Reading a nanobody interface, edit by edit

How does a protein grip a patch of isoleucine and alanine interspersed with exposed backbone? Oily side chains offer no hydrogen bonds, while backbone groups that lose their water need new partners. That is the problem posed by this site on a nucleotidyltransferase domain-containing protein from Duncaniella, and the binder facing it is a nanobody. All structures and binding outcomes here are computed predictions, and none comes from an experiment.

Target sequence: MDTINVINLIIREASRLLPKGAKVILFGSRARGTAQENSDWDILILLNKEKRTVEDLDDYGFPFRQLGWDINQEINPIVSTFRDMASGKHSNPLYYNIANEGITIWG

Starting nanobody: QVQLVESVGGLVQPGDSLRLSCAASGPTSSIKIVAWFRQVPGKEREFVSHIYWFGLAQYADSVEGRFTISRDSAKRTVYLQMNTLAPEDTAAYYCAADLRNGLSPYLPERYDSWGQGTLVTVSS

The two are predicted to dock like this:
Amino acid sequence: MDTINVINLIIREASRLLPKGAKVILFGSRARGTAQENSDWDILILLNKEKRTVEDLDDYGFPFRQLGWDINQEINPIVSTFRDMASGKHSNPLYYNIANEGITIWG
Amino acid sequence: QVQLVESVGGLVQPGDSLRLSCAASGPTSSIKIVAWFRQVPGKEREFVSHIYWFGLAQYADSVEGRFTISRDSAKRTVYLQMNTLAPEDTAAYYCAADLRNGLSPYLPERYDSWGQGTLVTVSS
């Protein structure tokens, strides 16, 4: 499946599910332009709230994993908050890499 | 080094359409984003639209629905189709290329290469 087609499906799911003020950021090999055909789709979902809950994982994360299963793609959602990313981007290698290489695809 | 050249702009009437092109030369395979910005004298450069190498296009709210960005990889050219032009669209239009991604593709300082600019005037 073509890169833009998968991204458009992710964008459509984001528009259906995510609350106002959220963002979806593509990262990893797909954002760097180094992905192979079978590479995963790594996405970060940022919520505009102070603290992520278990319900946030179910409500805002799992549907993207299900989308991946439905289209035979490996989609790996991470749910976080703007506060956590801002506080961790200089000390957390994951957030540091996303801040430098991430692509905001929705929000 | 990537070089960018915009097409000639123009003087048009409200409601008219105009298509700008941005031709790229040099090591163009390293380009991640091509963007259009515009600038009214005395103001900062304003984001108009951009397109990623994989085809995702995004627009400023003020132009969404009226402008369309596209690319032709074979010609190494990005186009801005501007429809339903209004006097507030009058500006110098610049294309820019970003060789490195970041979370702020809407800011002019993230772009490594810039065209010379082309004037679009929409009169009444």

Numbering is sequential along each chain, with no antibody scheme. Edits are always to the nanobody, whose binding loops are CDR1, CDR2 and CDR3. Each trial is compared with the template, the best design so far.

What does Tyr52→Ile do in CDR2, where the tyrosine rests on Ile103 of a target strand? The calculation finds no real difference, and the template stays. Isoleucine still touches target Ile103. The binder's Phe54 and Leu56 gain contact with target Leu26 and Ile11, and its Gln58 shifts a hydrogen bond from the backbone of target Thr104 to that of Ile105. Binder Asn101, however, lets go of target Ala31 and Ile103. The gains and losses may simply cancel.

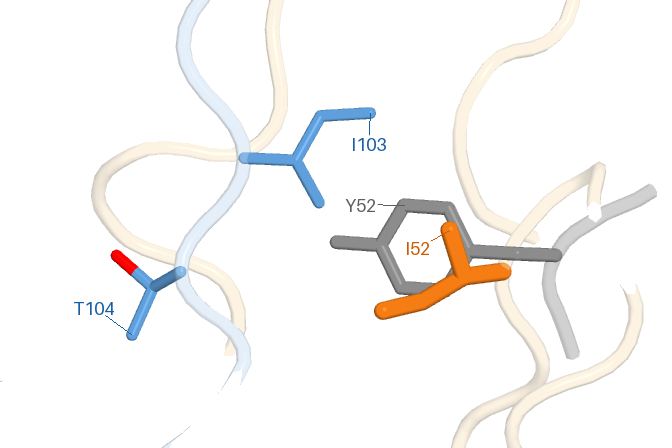
Tyr52→Ile beside target Ile103 and Thr104, with the old side chain gray, the new one orange and target residues blue. The close-ups each come from a single predicted structure, whose polar contacts are dashed; the description keeps to bonds found in a majority of the models.

Next door, Trp53 lies against target Ala31, Gly33 and Ile103, so what comes of Trp53→Val? It is predicted to diminish binding sharply, and is dropped. The variant has no dependable placement on the target. Alanine and glycine leave a shallow surface that a broad ring can cover, and valine is probably too small to span it.

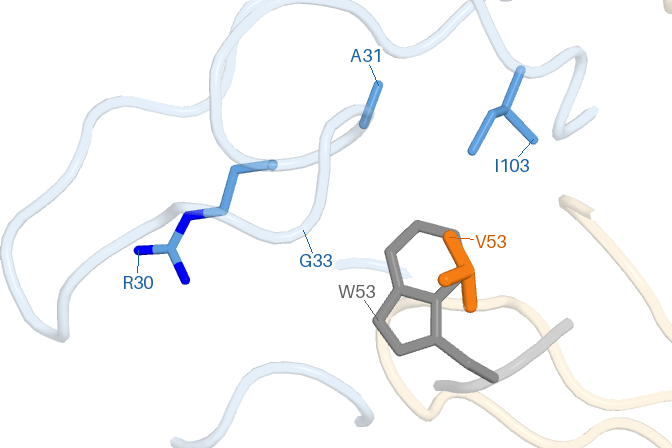
Trp53→Val with target Arg30, Ala31, Gly33 and Ile103.

In CDR3, the binder's Leu103 nestles against target Ile25, Ala99 and Gly102. How does Leu103→Gly fare? The calculation strongly disfavors it, leaving the template as it was. No convincing complex emerges. Glycine removes the whole side chain, which likely empties a hydrophobic niche and loosens the loop as well.

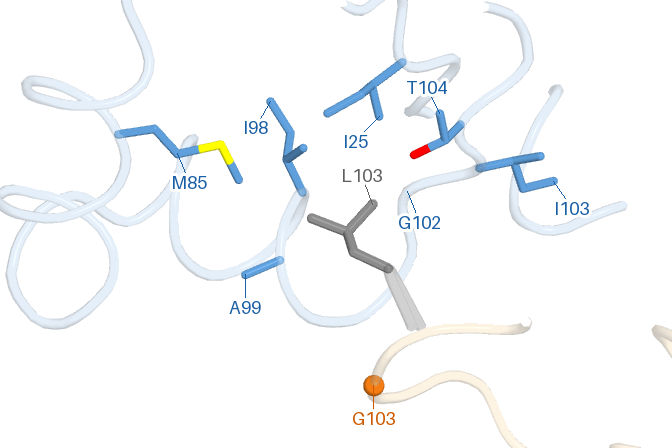
Leu103→Gly, laid onto the template's pose, near target Ile25, Ala99 and Gly102.

What about Ile33→Val + Asn101→Pro? The binder's Ile33, in CDR1, has no lasting target contact, while its Asn101, in CDR3, hydrogen bonds to the backbone of target Ala31 and leans on Glu101 and Ile103. The pair is predicted to boost binding and becomes the template. Val33 stays off the target, and Pro101 keeps only the contact with target Ile103. Proline may stiffen the loop enough to repay the lost hydrogen bond, or valine may fit better within the nanobody. Neither edit can be credited alone.

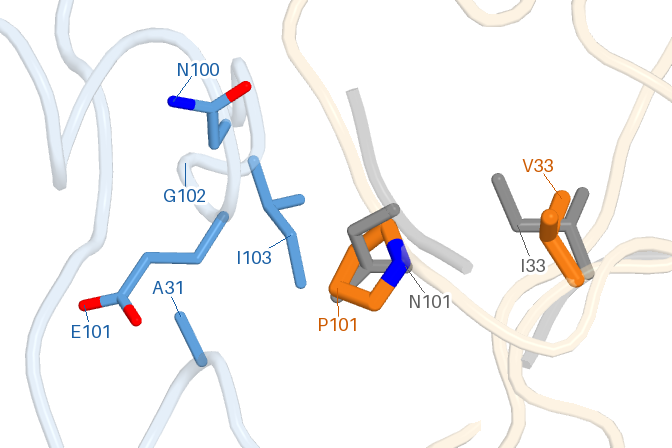
Ile33→Val + Asn101→Pro, with target Ala31, Glu101 and Ile103 among the residues drawn.

The binder's Lys32, in CDR1, began with a hydrogen bond to the backbone of target Arg32, but now only grazes Arg32 and Gly33. What happens with Lys32→Gln? Binding is predicted to diminish greatly, so lysine stays. The model cannot place the variant reliably. Such light contacts do not explain the loss, though lysine's charge or reach may matter.

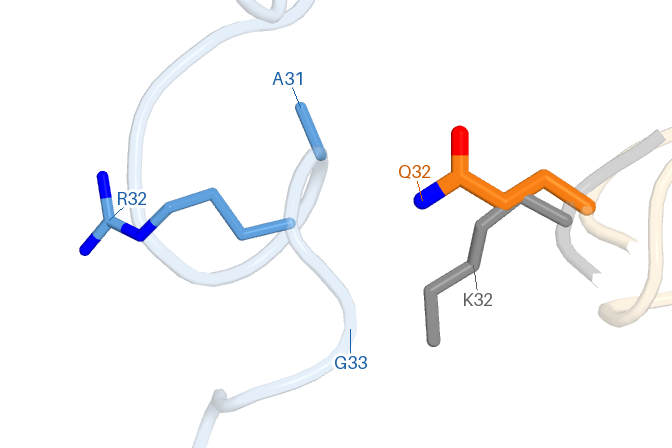
Lys32→Gln near target Ala31, Arg32 and Gly33.

How does Tyr52→Ile behave on the present template, where the tyrosine still sits on target Ile103? This time it is disfavored by the calculation and set aside. Isoleucine keeps that contact, binder Phe54 reaches target Leu26, and binder Leu103 gains a backbone hydrogen bond with target Gly102. These gains do not account for the result. Evidently an edit that is neutral in one background can be costly in another.

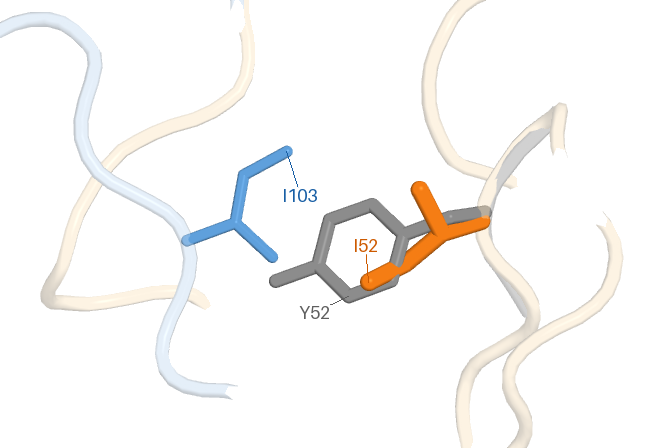
Tyr52→Ile against target Ile103.

The binder's Gly102, in CDR3, skims the target from Ala99 to Gly102, where a helix gives way to a loop. What follows from Gly102→Thr? The edit is predicted to diminish binding and is not kept. Threonine merely brushes target Gly102, although binder Pro101 now meets target Glu101. A branched side chain may hinder the close approach or backbone bend that glycine allows.

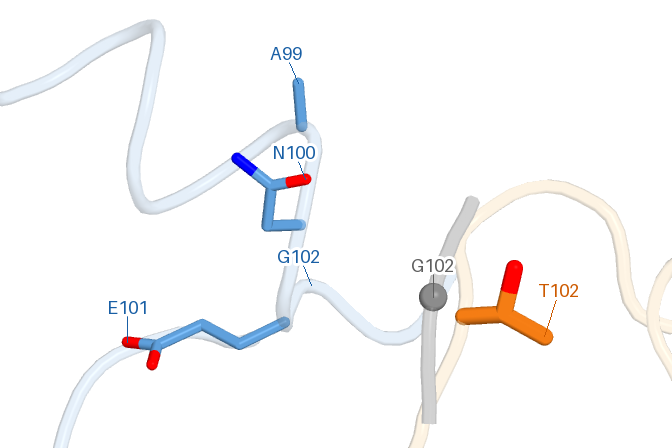
Gly102→Thr alongside target Ala99, Asn100, Glu101 and Gly102.

Back in CDR2, Leu56 presses on Ile105 of the target strand. What is the effect of Leu56→Val? It is heavily disfavored by the calculation, and leucine remains. The complex has no trustworthy arrangement. Valine is also oily, but it is shorter and branches nearer the backbone, so it may fail to reach target Ile105.

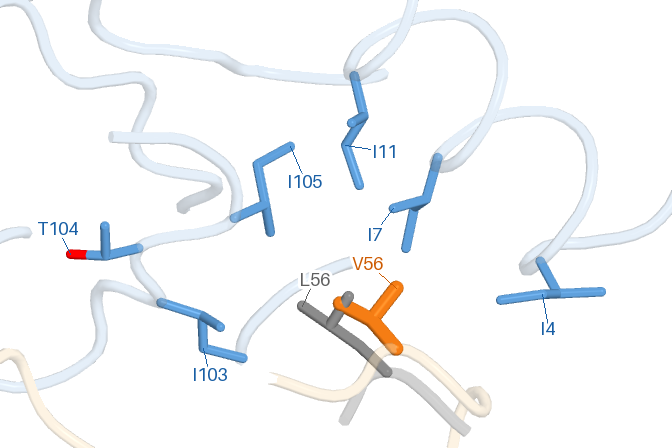
Leu56→Val among target Ile4, Ile7, Ile11 and Ile105.

And Phe54→Leu, in the same loop, where the ring touches Thr3 on a target helix and Ile103 on the strand? A steep fall in binding is predicted, and the template stands. Where this variant would sit is uncertain. The flat ring probably bridges helix and strand in a way that the smaller leucine cannot.

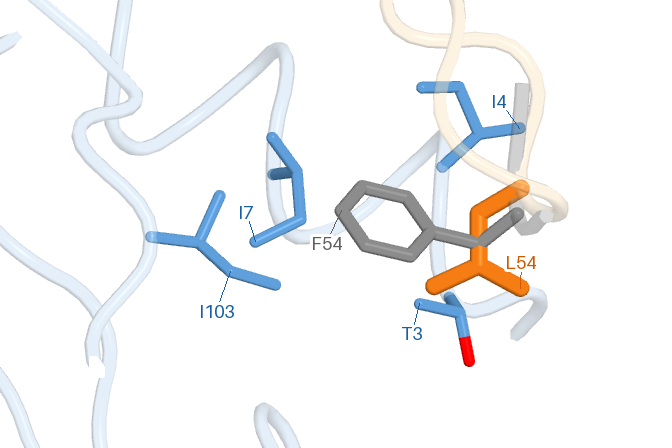
Phe54→Leu, laid onto the template's pose, with target Thr3, Ile4, Ile7 and Ile103.

What does Tyr52→Trp make of the tyrosine's contact with target Ile103? The calculation favors it, and it joins the template. Tryptophan rests on the same residue, and the new contacts appear in CDR3: binder Pro101 packs against target Ala31 and Glu101, and binder Leu103 forms a backbone hydrogen bond with target Gly102. The larger ring may help seat the neighboring loop. That hydrogen bond is unlikely to be the whole reason, since it also appeared with the disfavored isoleucine.

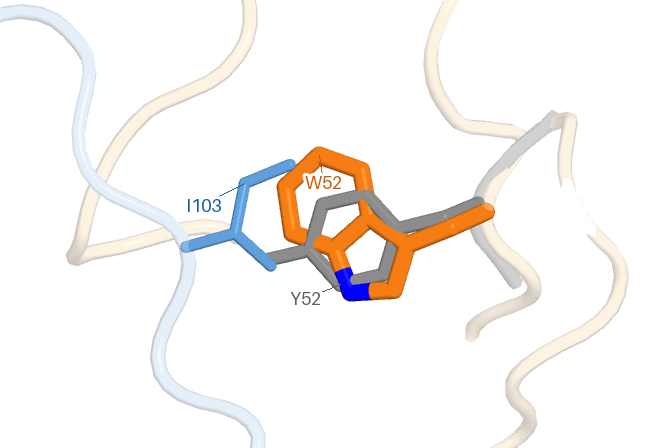
Tyr52→Trp against target Ile103.

The binder's Gly102 now shares a backbone hydrogen bond with the target's Gly102. Where does Gly102→Pro lead? It is predicted to diminish binding severely, so glycine stays. Proline hardly touches target Gly102, binder Leu103 loses its hydrogen bond there, and binder Pro101 leaves target Ala31 and Glu101, although binder Lys32 regains its bond to the backbone of target Arg32. Proline has no amide hydrogen to donate and restricts the backbone. Taken with the threonine result, this suggests that the position needs glycine's smallness or flexibility.

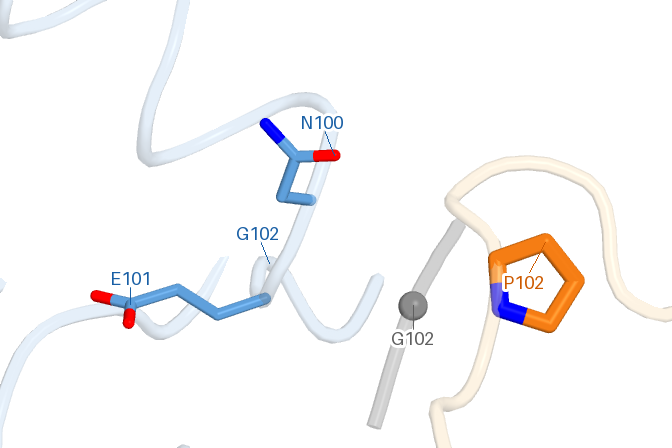
Gly102→Pro beside target Asn100, Glu101 and Gly102.

In CDR2, Gly55 lightly touches target Ile4, and Leu56 lies on target Ile105. How is Gly55→Ser + Leu56→Arg received? The calculation disfavors the pair by a wide margin, and neither edit is kept. No credible binding geometry is found. Arginine brings charge to an oily patch, and serine may strain a turn built around glycine, but the blame cannot be apportioned.

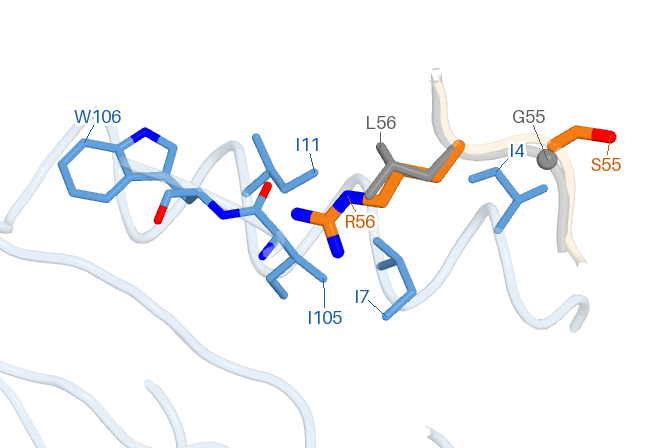
Gly55→Ser + Leu56→Arg, laid onto the template's pose, near target Ile4, Ile7, Ile11 and Ile105.

The binder's Asp98, at the start of CDR3, makes no steady contact with the target. What does Asp98→Ser bring? It is predicted to boost binding and is carried into the template. Serine makes no steady contact either, so the contacts offer no explanation. Removing a charge at the loop's base might help it settle, but that is conjecture.

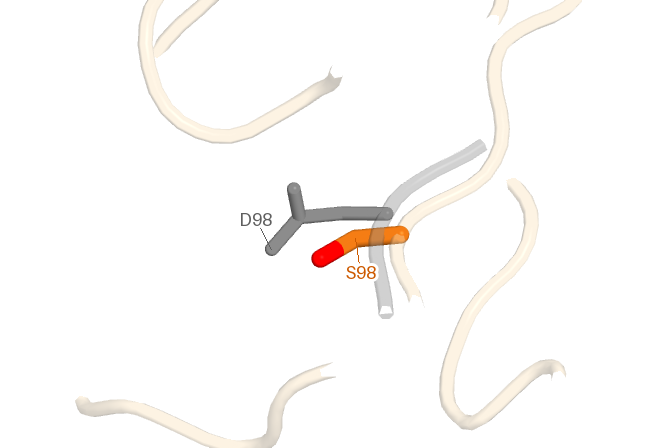
Asp98→Ser, with no target residue close enough to draw.

What of Val34→Thr in CDR1, where the valine likewise has no sustained target contact? Predicted binding is essentially unchanged, and the template keeps valine. Threonine also stays clear of the target, while binder Leu103 adds a contact with target Ile98. The two side chains have nearly the same shape, which may be why the swap is tolerated.

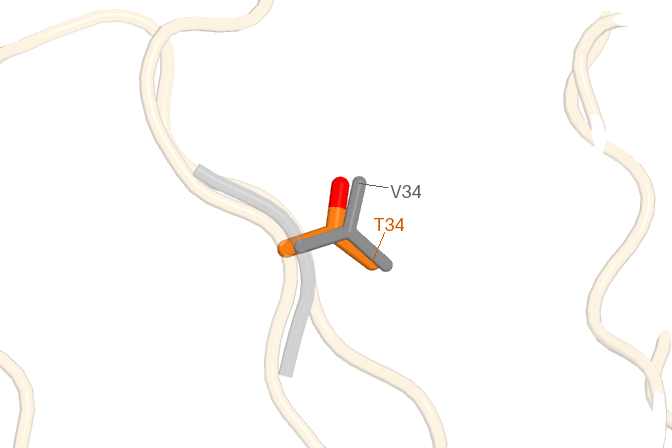
Val34→Thr, with no target residue within drawing range.

The binder's Leu99, in CDR3, has no persistent partner on the target. How does Leu99→Pro turn out? The calculation neither favors nor disfavors it, so leucine is retained. Proline finds no partner either. The loop can presumably accommodate a constraint here without profiting from it.

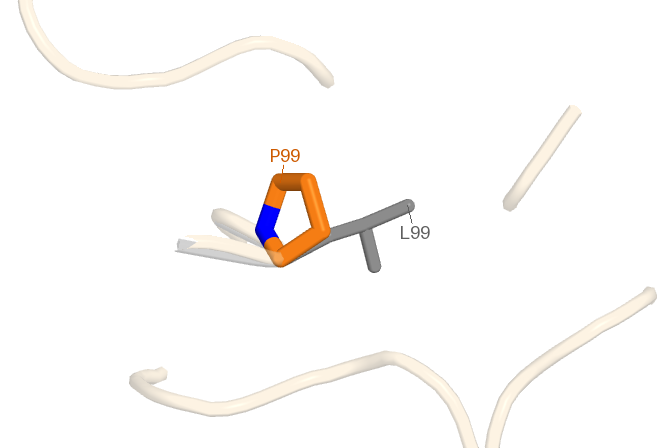
Leu99→Pro, with no target residue near enough to show.

What results from Trp52→Tyr + Leu103→Ala? The binder's Trp52 rests on target Ile103, while its Leu103 packs against target Ile25, Ala99 and Gly102 and shares a backbone hydrogen bond with that glycine. Together the edits are predicted to diminish binding markedly, and both are discarded. Tyrosine still meets target Ile103, but alanine loses the packing, and its backbone bonds to target Asn100 instead. Binder Pro101 leaves target Glu101, and binder Gly102 loses its hydrogen bond. Both edits may contribute, given the earlier preferences for tryptophan over tyrosine and leucine over glycine at these positions.

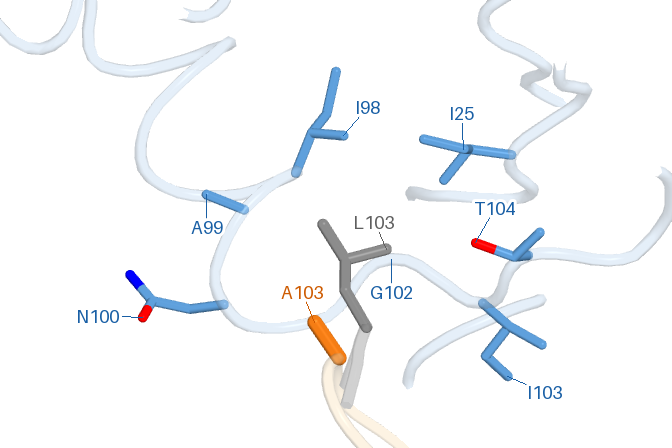
The Leu103→Ala edit, with target Ile25, Ala99, Asn100 and Gly102 among the residues drawn.

The best design overall carries Ile33→Val + Tyr52→Trp + Asp98→Ser + Asn101→Pro. It is predicted to bind far better than the starting nanobody, and its interface is modelled with confidence.

Final nanobody: QVQLVESVGGLVQPGDSLRLSCAASGPTSSIKVVAWFRQVPGKEREFVSHIWWFGLAQYADSVEGRFTISRDSAKRTVYLQMNTLAPEDTAAYYCAASLRPGLSPYLPERYDSWGQGTLVTVSS

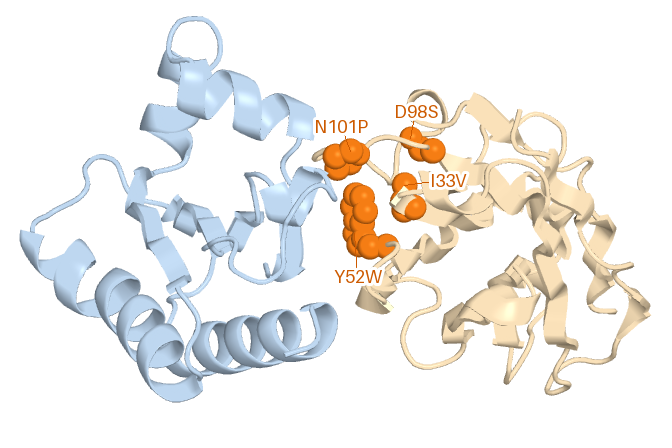
The final complex, with the target pale blue, the binder pale orange and the side chains that differ from the start as orange spheres.

So what does this target want? The predictions favor broad aromatic rings gathered around target Ile103: the binder's Trp52, its Trp53 extending over target Ala31 and Gly33, and its Phe54 reaching target Thr3 and Ile7. They favor full-length leucines on either side, Leu56 on target Ile105 and Leu103 against target Ile25, Ala99 and Gly102.

The modelled hydrogen bonds go to the target's backbone, from binder Gln58 to Thr104 and from the backbone of binder Gly102 and Leu103 to target Gly102. The calculation prefers glycine at binder position 102 and, away from the contacts, serine over aspartate at 98. Binder Pro101, which covers target Ala31, Glu101 and Ile103, is favored in company with Val33.

The predictions argue against shrinking the rings or the contacting leucines, putting threonine or proline at binder position 102, trading binder Lys32 for glutamine, and pairing serine at 55 with arginine at 56. On this surface, oily character alone seems insufficient: a side chain also needs the reach and shape to fit.